# A helical minibinder for a TIGR04076 family protein

Target, a TIGR04076 family protein from Candidatus Bathyarchaeota archaeon: MSSKEKYRLVITVKEIRGRCPVYKVGDKITIESPKIIINRTDNLCIHALGAMLSILVPLSHGTSFKQLGLAKKETEKGYIQCLDPGKPYTNGGTVFFEIKREKSLRQTT

Starting binder, 84 residues: NPGSPAARREREAVFRRMRALTDRIDEVNDPSLEPLYDRLQALLRRYNDVMESDDPADVAEAARVEAEYEPLEAEIERRIAALQ

Predicted starting complex, target first:
């Protein structure tokens, strides 16, 4: 069962508003549940991971992005933000992630 | 051409330069750079959206971002030099 992961998740930092000490636009996080694929992951903010924990396994097994509230329509990509709401409420910034779902075939570009 | 490994490496190099420039702005940490930083972030978002695509429209957009980036980089460098 666990050896047949159906989907790889490629999470890309799409936009940053304000300042983030961890990420730059274009950074990636790669998930092949239950693993974080370290050599395809730039950095992993603990707070951002916390924001994503509830959706990573469902997405890896095919749950709809729309059903999870991460997309407007049925699609193989969706969006989620980090926990930091940014100014004026914090001195930091808000990171917006794009999550794309790929078959768990090891796809390289 | 646009889909060649060389062309992709060139776009990756530009992207790395853009990202490195954000680090330099952060190190200077001067409020006068904030508008330029915001413009750079907008260019980074646009470039990231298209830089891995071979579609002609996306290649054209990448080229437009590069053209906008060149004078922005020069202005940022001038401002940083003036602050030092």

The site on the target combines strand residues (Thr12 to Ile16, Gly26 and Asp27) with loop residues (Gly18 to Pro21, Lys24, Val25 and Lys87). It mixes nonpolar side chains with charges of both signs.

All structures and binding outcomes here are computational estimates, and none has been measured. Each trial mutates the parent sequence, meaning the best design so far, and is compared with it.

## The middle of helix 2

Q: In trial 1, what does L44F in helix 2 do?

A: It gives a predicted loss. Neither the starting binder nor the variant can be placed reliably on the target, so contacts cannot explain why the larger ring fares worse. Leu44 stays.

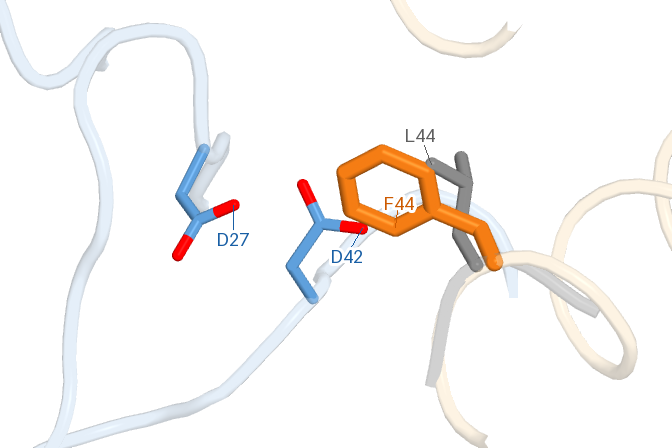
L44F near target Asp27 and Asp42, with the old binder laid onto the new pose, the old side chain gray, the new one orange and target residues blue. Throughout, dashed lines are the polar contacts of just the one model drawn; the description keeps to bonds found in a majority of the models.

Q: How does Y37L, also in helix 2, fare in trial 2?

A: The result is a predicted gain. The binder now takes a definite position, with Leu37 against target Arg19. Leucine may fit the nonpolar stem of that arginine better than the bulkier tyrosine does. Y37L enters the parent sequence.

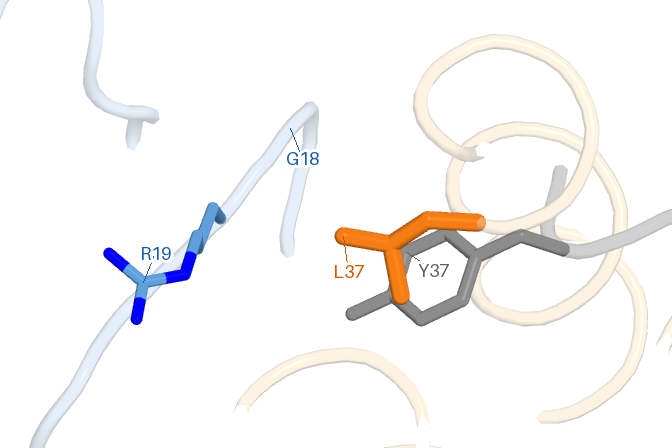
Y37L beside target Gly18 and Arg19.

Q: Trial 3 shortens a helix 2 side chain with Q41N. Does it matter?

A: Predicted binding is essentially unchanged. Gln41 rests on target Ile16 and hydrogen-bonds to the backbone of target Gly18, whereas Asn41 only grazes these and target Val25. New contacts may compensate: binder Asp38 takes up a bond to the Gly18 backbone, and binder Asp23 settles against target Lys24. The parent sequence keeps Gln41.

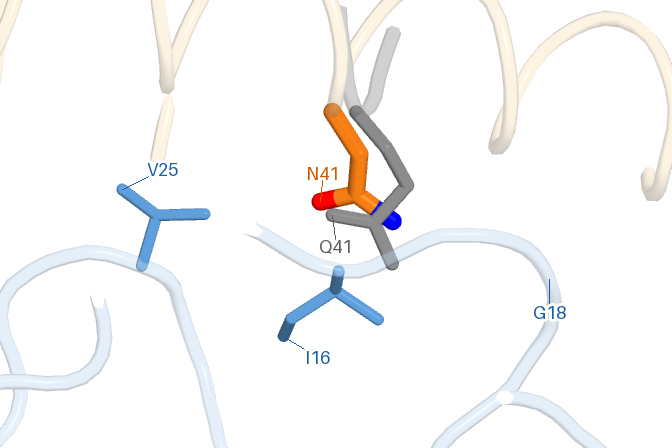
Q41N with target Ile16, Gly18 and Val25.

## Around target Val25

Q: What follows in trial 4 from F15Y in helix 1 and N48Y in helix 2?

A: A large predicted loss follows. Binder Phe15 covers target Val25 and Gly26, and binder Asn48 also touches Val25. With two tyrosines, the binder has no dependable placement. Burying a hydroxyl could be costly, but neither mutation is tested alone. Both are dropped.

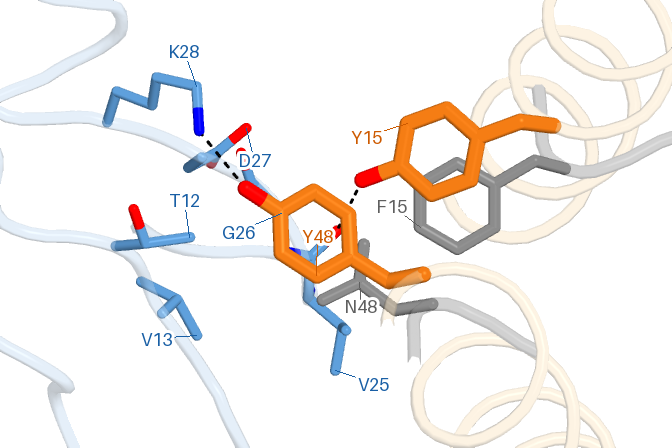
F15Y and N48Y with target Thr12, Val13 and Val25 to Lys28.

Q: Trial 5 makes the single mutation N48T. What happens?

A: The predicted loss is large. Asn48 lies against target Val25, while the threonine variant finds no clear binding position. Threonine branches close to the backbone, which may suit this helical site poorly. Asn48 is retained.

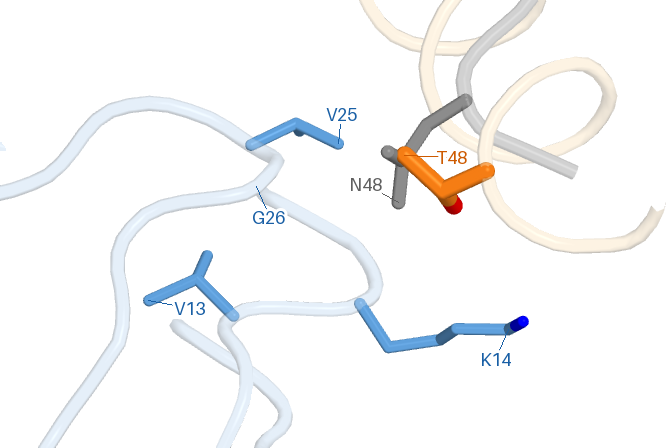
N48T with target Val13, Lys14, Val25 and Gly26.

Q: What do F15L and L44A do together in trial 6?

A: They cause a large predicted loss. Binder Phe15 and Leu44 meet target Val25 from separate helices, and the variant no longer docks convincingly. Smaller side chains probably leave this nonpolar patch poorly covered, though each mutation's share is unknown. Neither is kept.

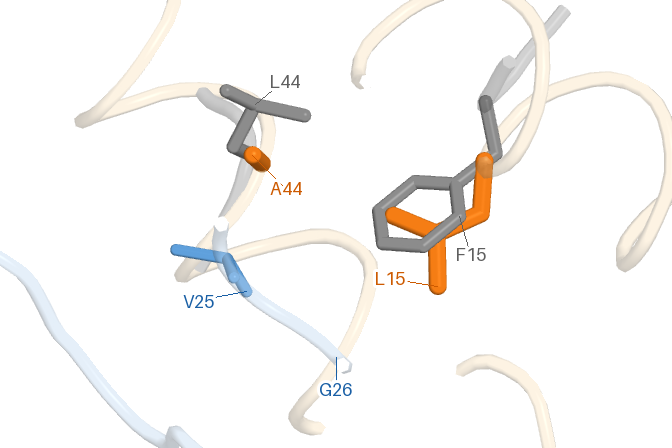
F15L and L44A near target Val25 and Gly26.

## The charged flanks

Q: Trial 7 pairs R19E in helix 1 with E34M in helix 2. What is the effect?

A: The pair brings a large predicted loss. Binder Arg19 lies along target Lys24, hydrogen-bonds to the backbone of target Val25 and forms a salt bridge with target Asp27. Binder Glu34 pairs with target Lys87. The variant's placement is uncertain, plausibly because it removes both charge pairs and brings an acid toward Asp27. The parent sequence stands.

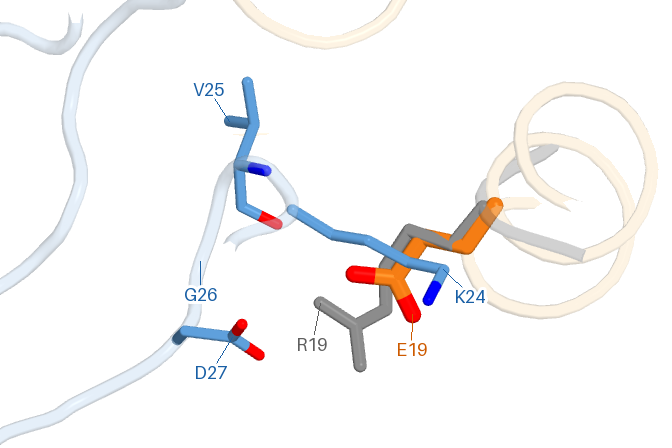
R19E laid onto the earlier design's pose, with target Lys24 to Asp27.

Q: How does trial 8 turn out, with D23E in helix 1 and L37F in helix 2?

A: It ends in a large predicted loss. Asp23 forms a salt bridge with target Lys24, and Leu37 leans on target Arg19; the variant yields no trustworthy complex. A ring at 37 may fit badly, consistent with the original tyrosine, but the longer acid could also contribute. Both are discarded.

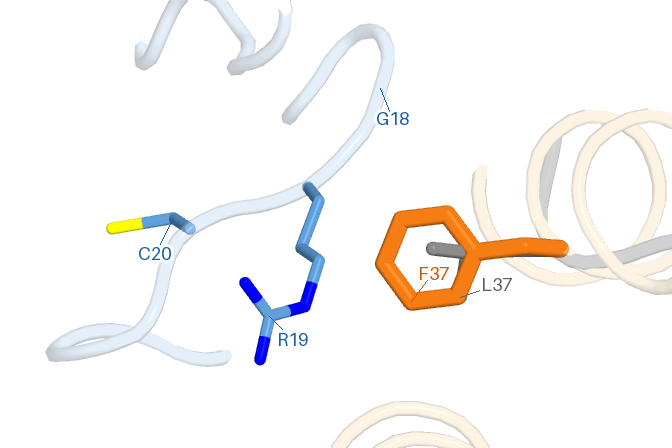
L37F laid onto the earlier design's pose, with target Gly18, Arg19 and Cys20.

Q: In trial 9, what comes of F15M with R45F in helix 2?

A: A large loss is predicted. The mutations remove the ring over target Val25 and Gly26 and the positive side chain against target Glu15. Either could matter, and without a reliable structure the contacts cannot decide between them. Neither carries forward.

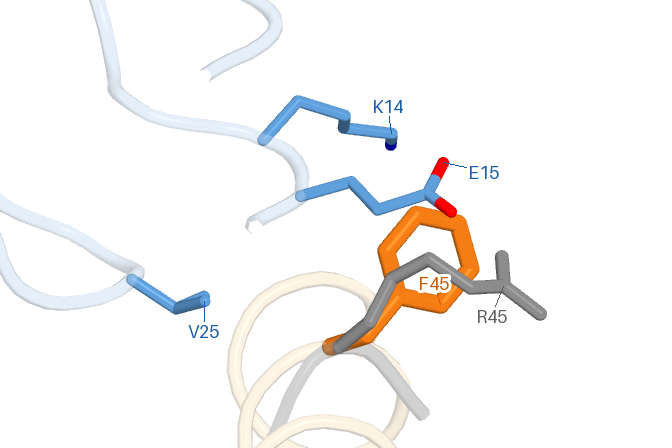
R45F with target Lys14, Glu15 and Val25.

## The target's Arg19 loop

Q: Trial 10 makes D26Q in helix 1. How does it compare?

A: It produces a predicted gain. Asp26 touches target Arg19 and forms a salt bridge with it. Gln26 gives up the charge pair but stays in contact, hydrogen-bonding to that arginine through its own backbone and also to the backbone of target Cys20. Binder Asp23 adds packing against target Lys24. The longer amide probably reaches a backbone partner that aspartate cannot. D26Q joins the parent sequence.

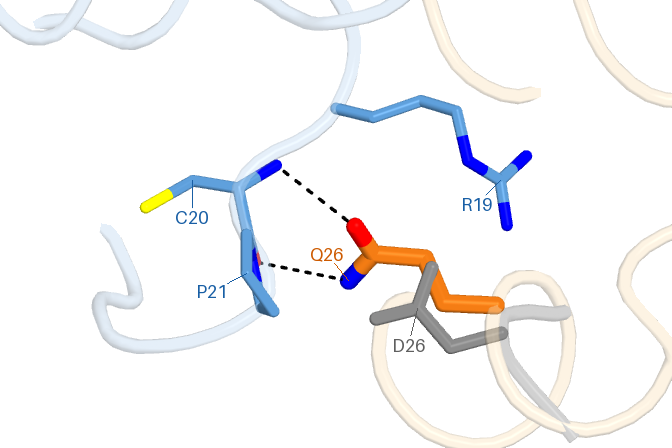
D26Q with target Arg19, Cys20 and Pro21.

Q: What about Q26N with E34D, in trial 11?

A: This is a predicted loss. Asn26 hydrogen-bonds to target Arg19 but lacks glutamine's packing and its bond to target Cys20. Asp34 keeps the salt bridge to target Lys87 and adds one to target Arg19. That arginine gains a bond to the backbone of binder Asp30 and loses one to binder Asn29. Shorter reach at 26 may be responsible, though it is not isolated. Gln26 and Glu34 stay.

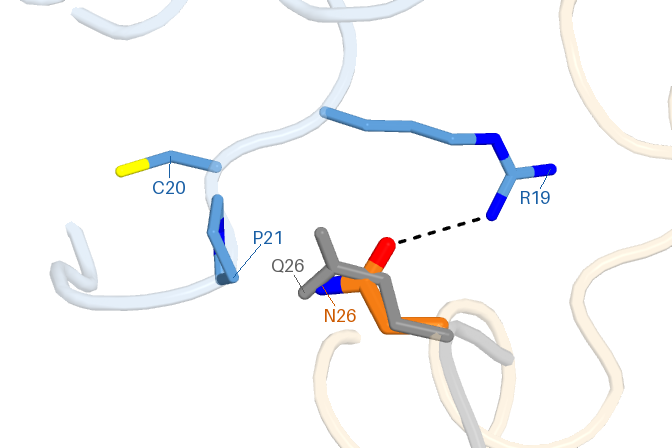
Q26N with target Arg19, Cys20 and Pro21.

## Along the target's strands

Q: What does R45K change in trial 12?

A: It yields a predicted gain. Arg45 both touches target Glu15 and, in this parent sequence, forms a salt bridge with it. Lys45 retains only the packing, so the contacts do not explain the improvement. R45K is carried forward.

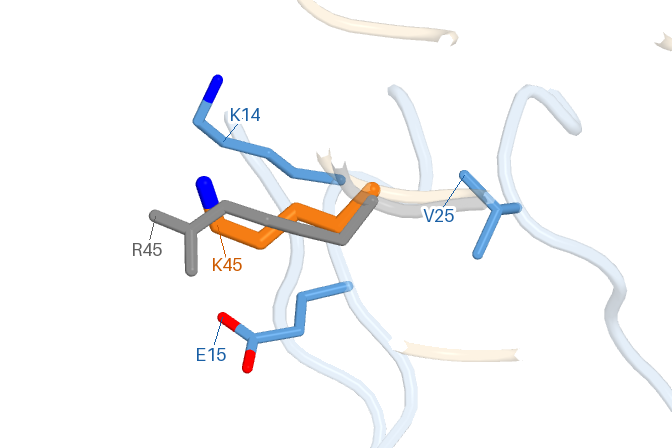
R45K with target Lys14, Glu15 and Val25.

Q: How does the binder respond to R19L in trial 13?

A: It suffers a large predicted loss. Leucine could offer packing near target Lys24, but cannot replace arginine's bonds to target Asp27 and the Val25 backbone. No settled complex emerges, suggesting that these polar contacts help position the binder. Binder Arg19 remains.

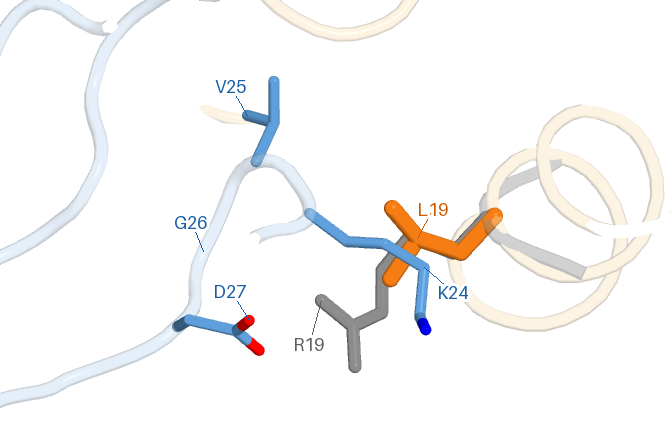
R19L laid onto the earlier design's pose, with target Lys24 to Asp27.

Q: Trial 14 combines R19Y and T22D in helix 1. What results?

A: The outcome is a large predicted loss. Tyrosine lacks arginine's charge for pairing with target Asp27, while Thr22 only brushes target Lys24. The variant cannot be positioned with confidence. Trial 13 suggests that losing the arginine could be enough, although Asp22 may contribute. Both mutations are set aside.

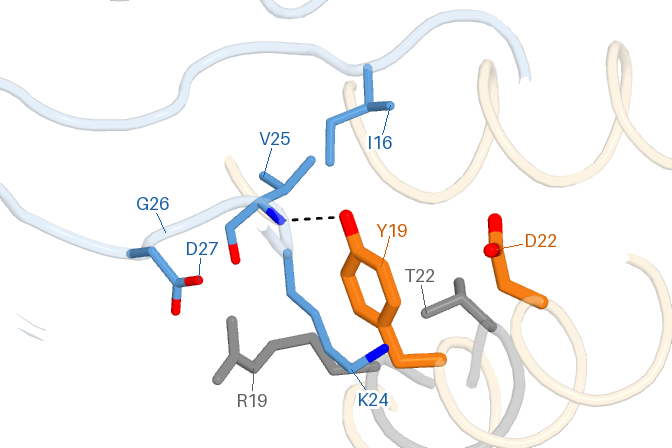
R19Y and T22D with target Ile16 and Lys24 to Asp27.

Q: What do R16Q in helix 1 and N48F in helix 2 give in trial 15?

A: Together they give a predicted gain. Binder position 16 has no consistent target contact before or after. Asn48 touches only target Val25, whereas Phe48 spreads across target Thr12, Lys14, Val25 and Gly26. That broader packing is the likely reason, though N48F is not tested alone. The similar Tyr48 of trial 4 carries a hydroxyl and comes with F15Y, either of which could explain the difference. R16Q and N48F both enter the parent sequence.

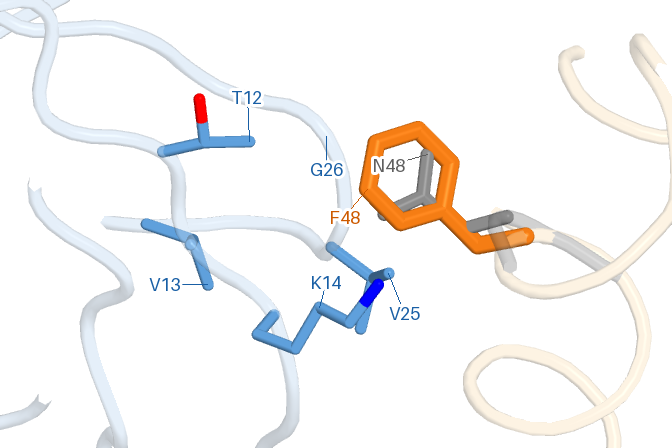
N48F with target Thr12, Val13, Lys14, Val25 and Gly26.

## Beside target Lys87

Q: Trial 16 makes N29M in a binder loop and E34K in helix 2. How do they fare?

A: They lead to a large predicted loss. Asn29 hydrogen-bonds to target Arg19, which Met29 hardly reaches. Lys34 still touches target Lys87, but sets two positive charges close together where Glu34 forms a salt bridge. Repulsion and the missing bond may both count. Neither mutation is kept.

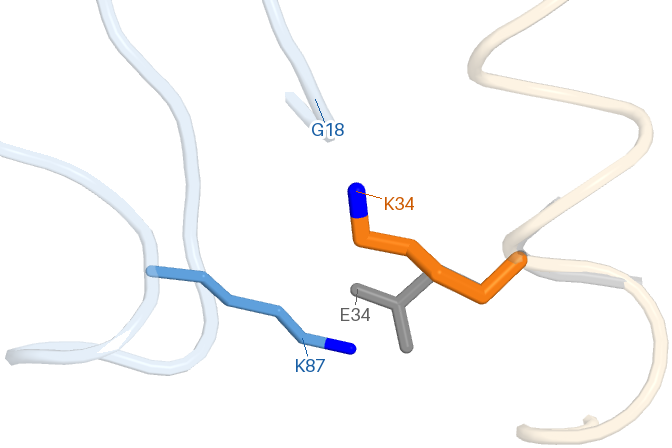
E34K with target Gly18 and Lys87.

## The whole interface

The best design is the parent sequence established in trial 15. It carries R16Q, D26Q, Y37L, R45K and N48F, with a confidently modelled interface and a large predicted gain over the start.

Final binder: NPGSPAARREREAVFQRMRALTDRIQEVNDPSLEPLLDRLQALLKRYFDVMESDDPADVAEAARVEAEYEPLEAEIERRIAALQ

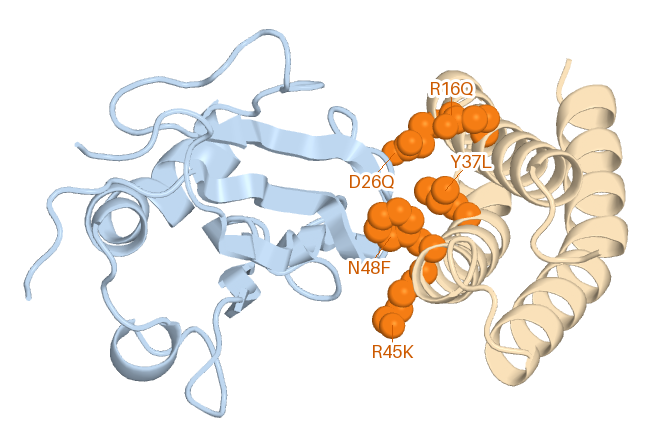
The final complex, with the target pale blue, the binder pale orange and side chains that differ from the start as orange spheres.

The predictions favor substantial nonpolar cover around target Val25, supplied by binder Phe15, Leu44 and Phe48. Beside this patch, they favor arginine at binder position 19 to reach target Asp27 and the Val25 backbone. At the target's Arg19 loop, they prefer leucine at binder position 37 and the long amide of glutamine at 26, with binder Asn29 adding a hydrogen bond.

Binder acids Asp23, Glu34 and Asp49 pair with target Lys24, Lys87 and Lys14 respectively, though none is tested alone. Lysine is preferred to arginine at binder position 45, and position 41 accepts glutamine or asparagine.

In the binder, the predictions argue against replacing Arg19, and against rings at 37 or threonine at 48. Phenylalanine at 44 is also disfavored, at least in the starting design. With less certainty, because the mutations come in pairs, they discourage replacing Phe15, shrinking Leu44 or Gln26, and placing a positive charge opposite target Lys87.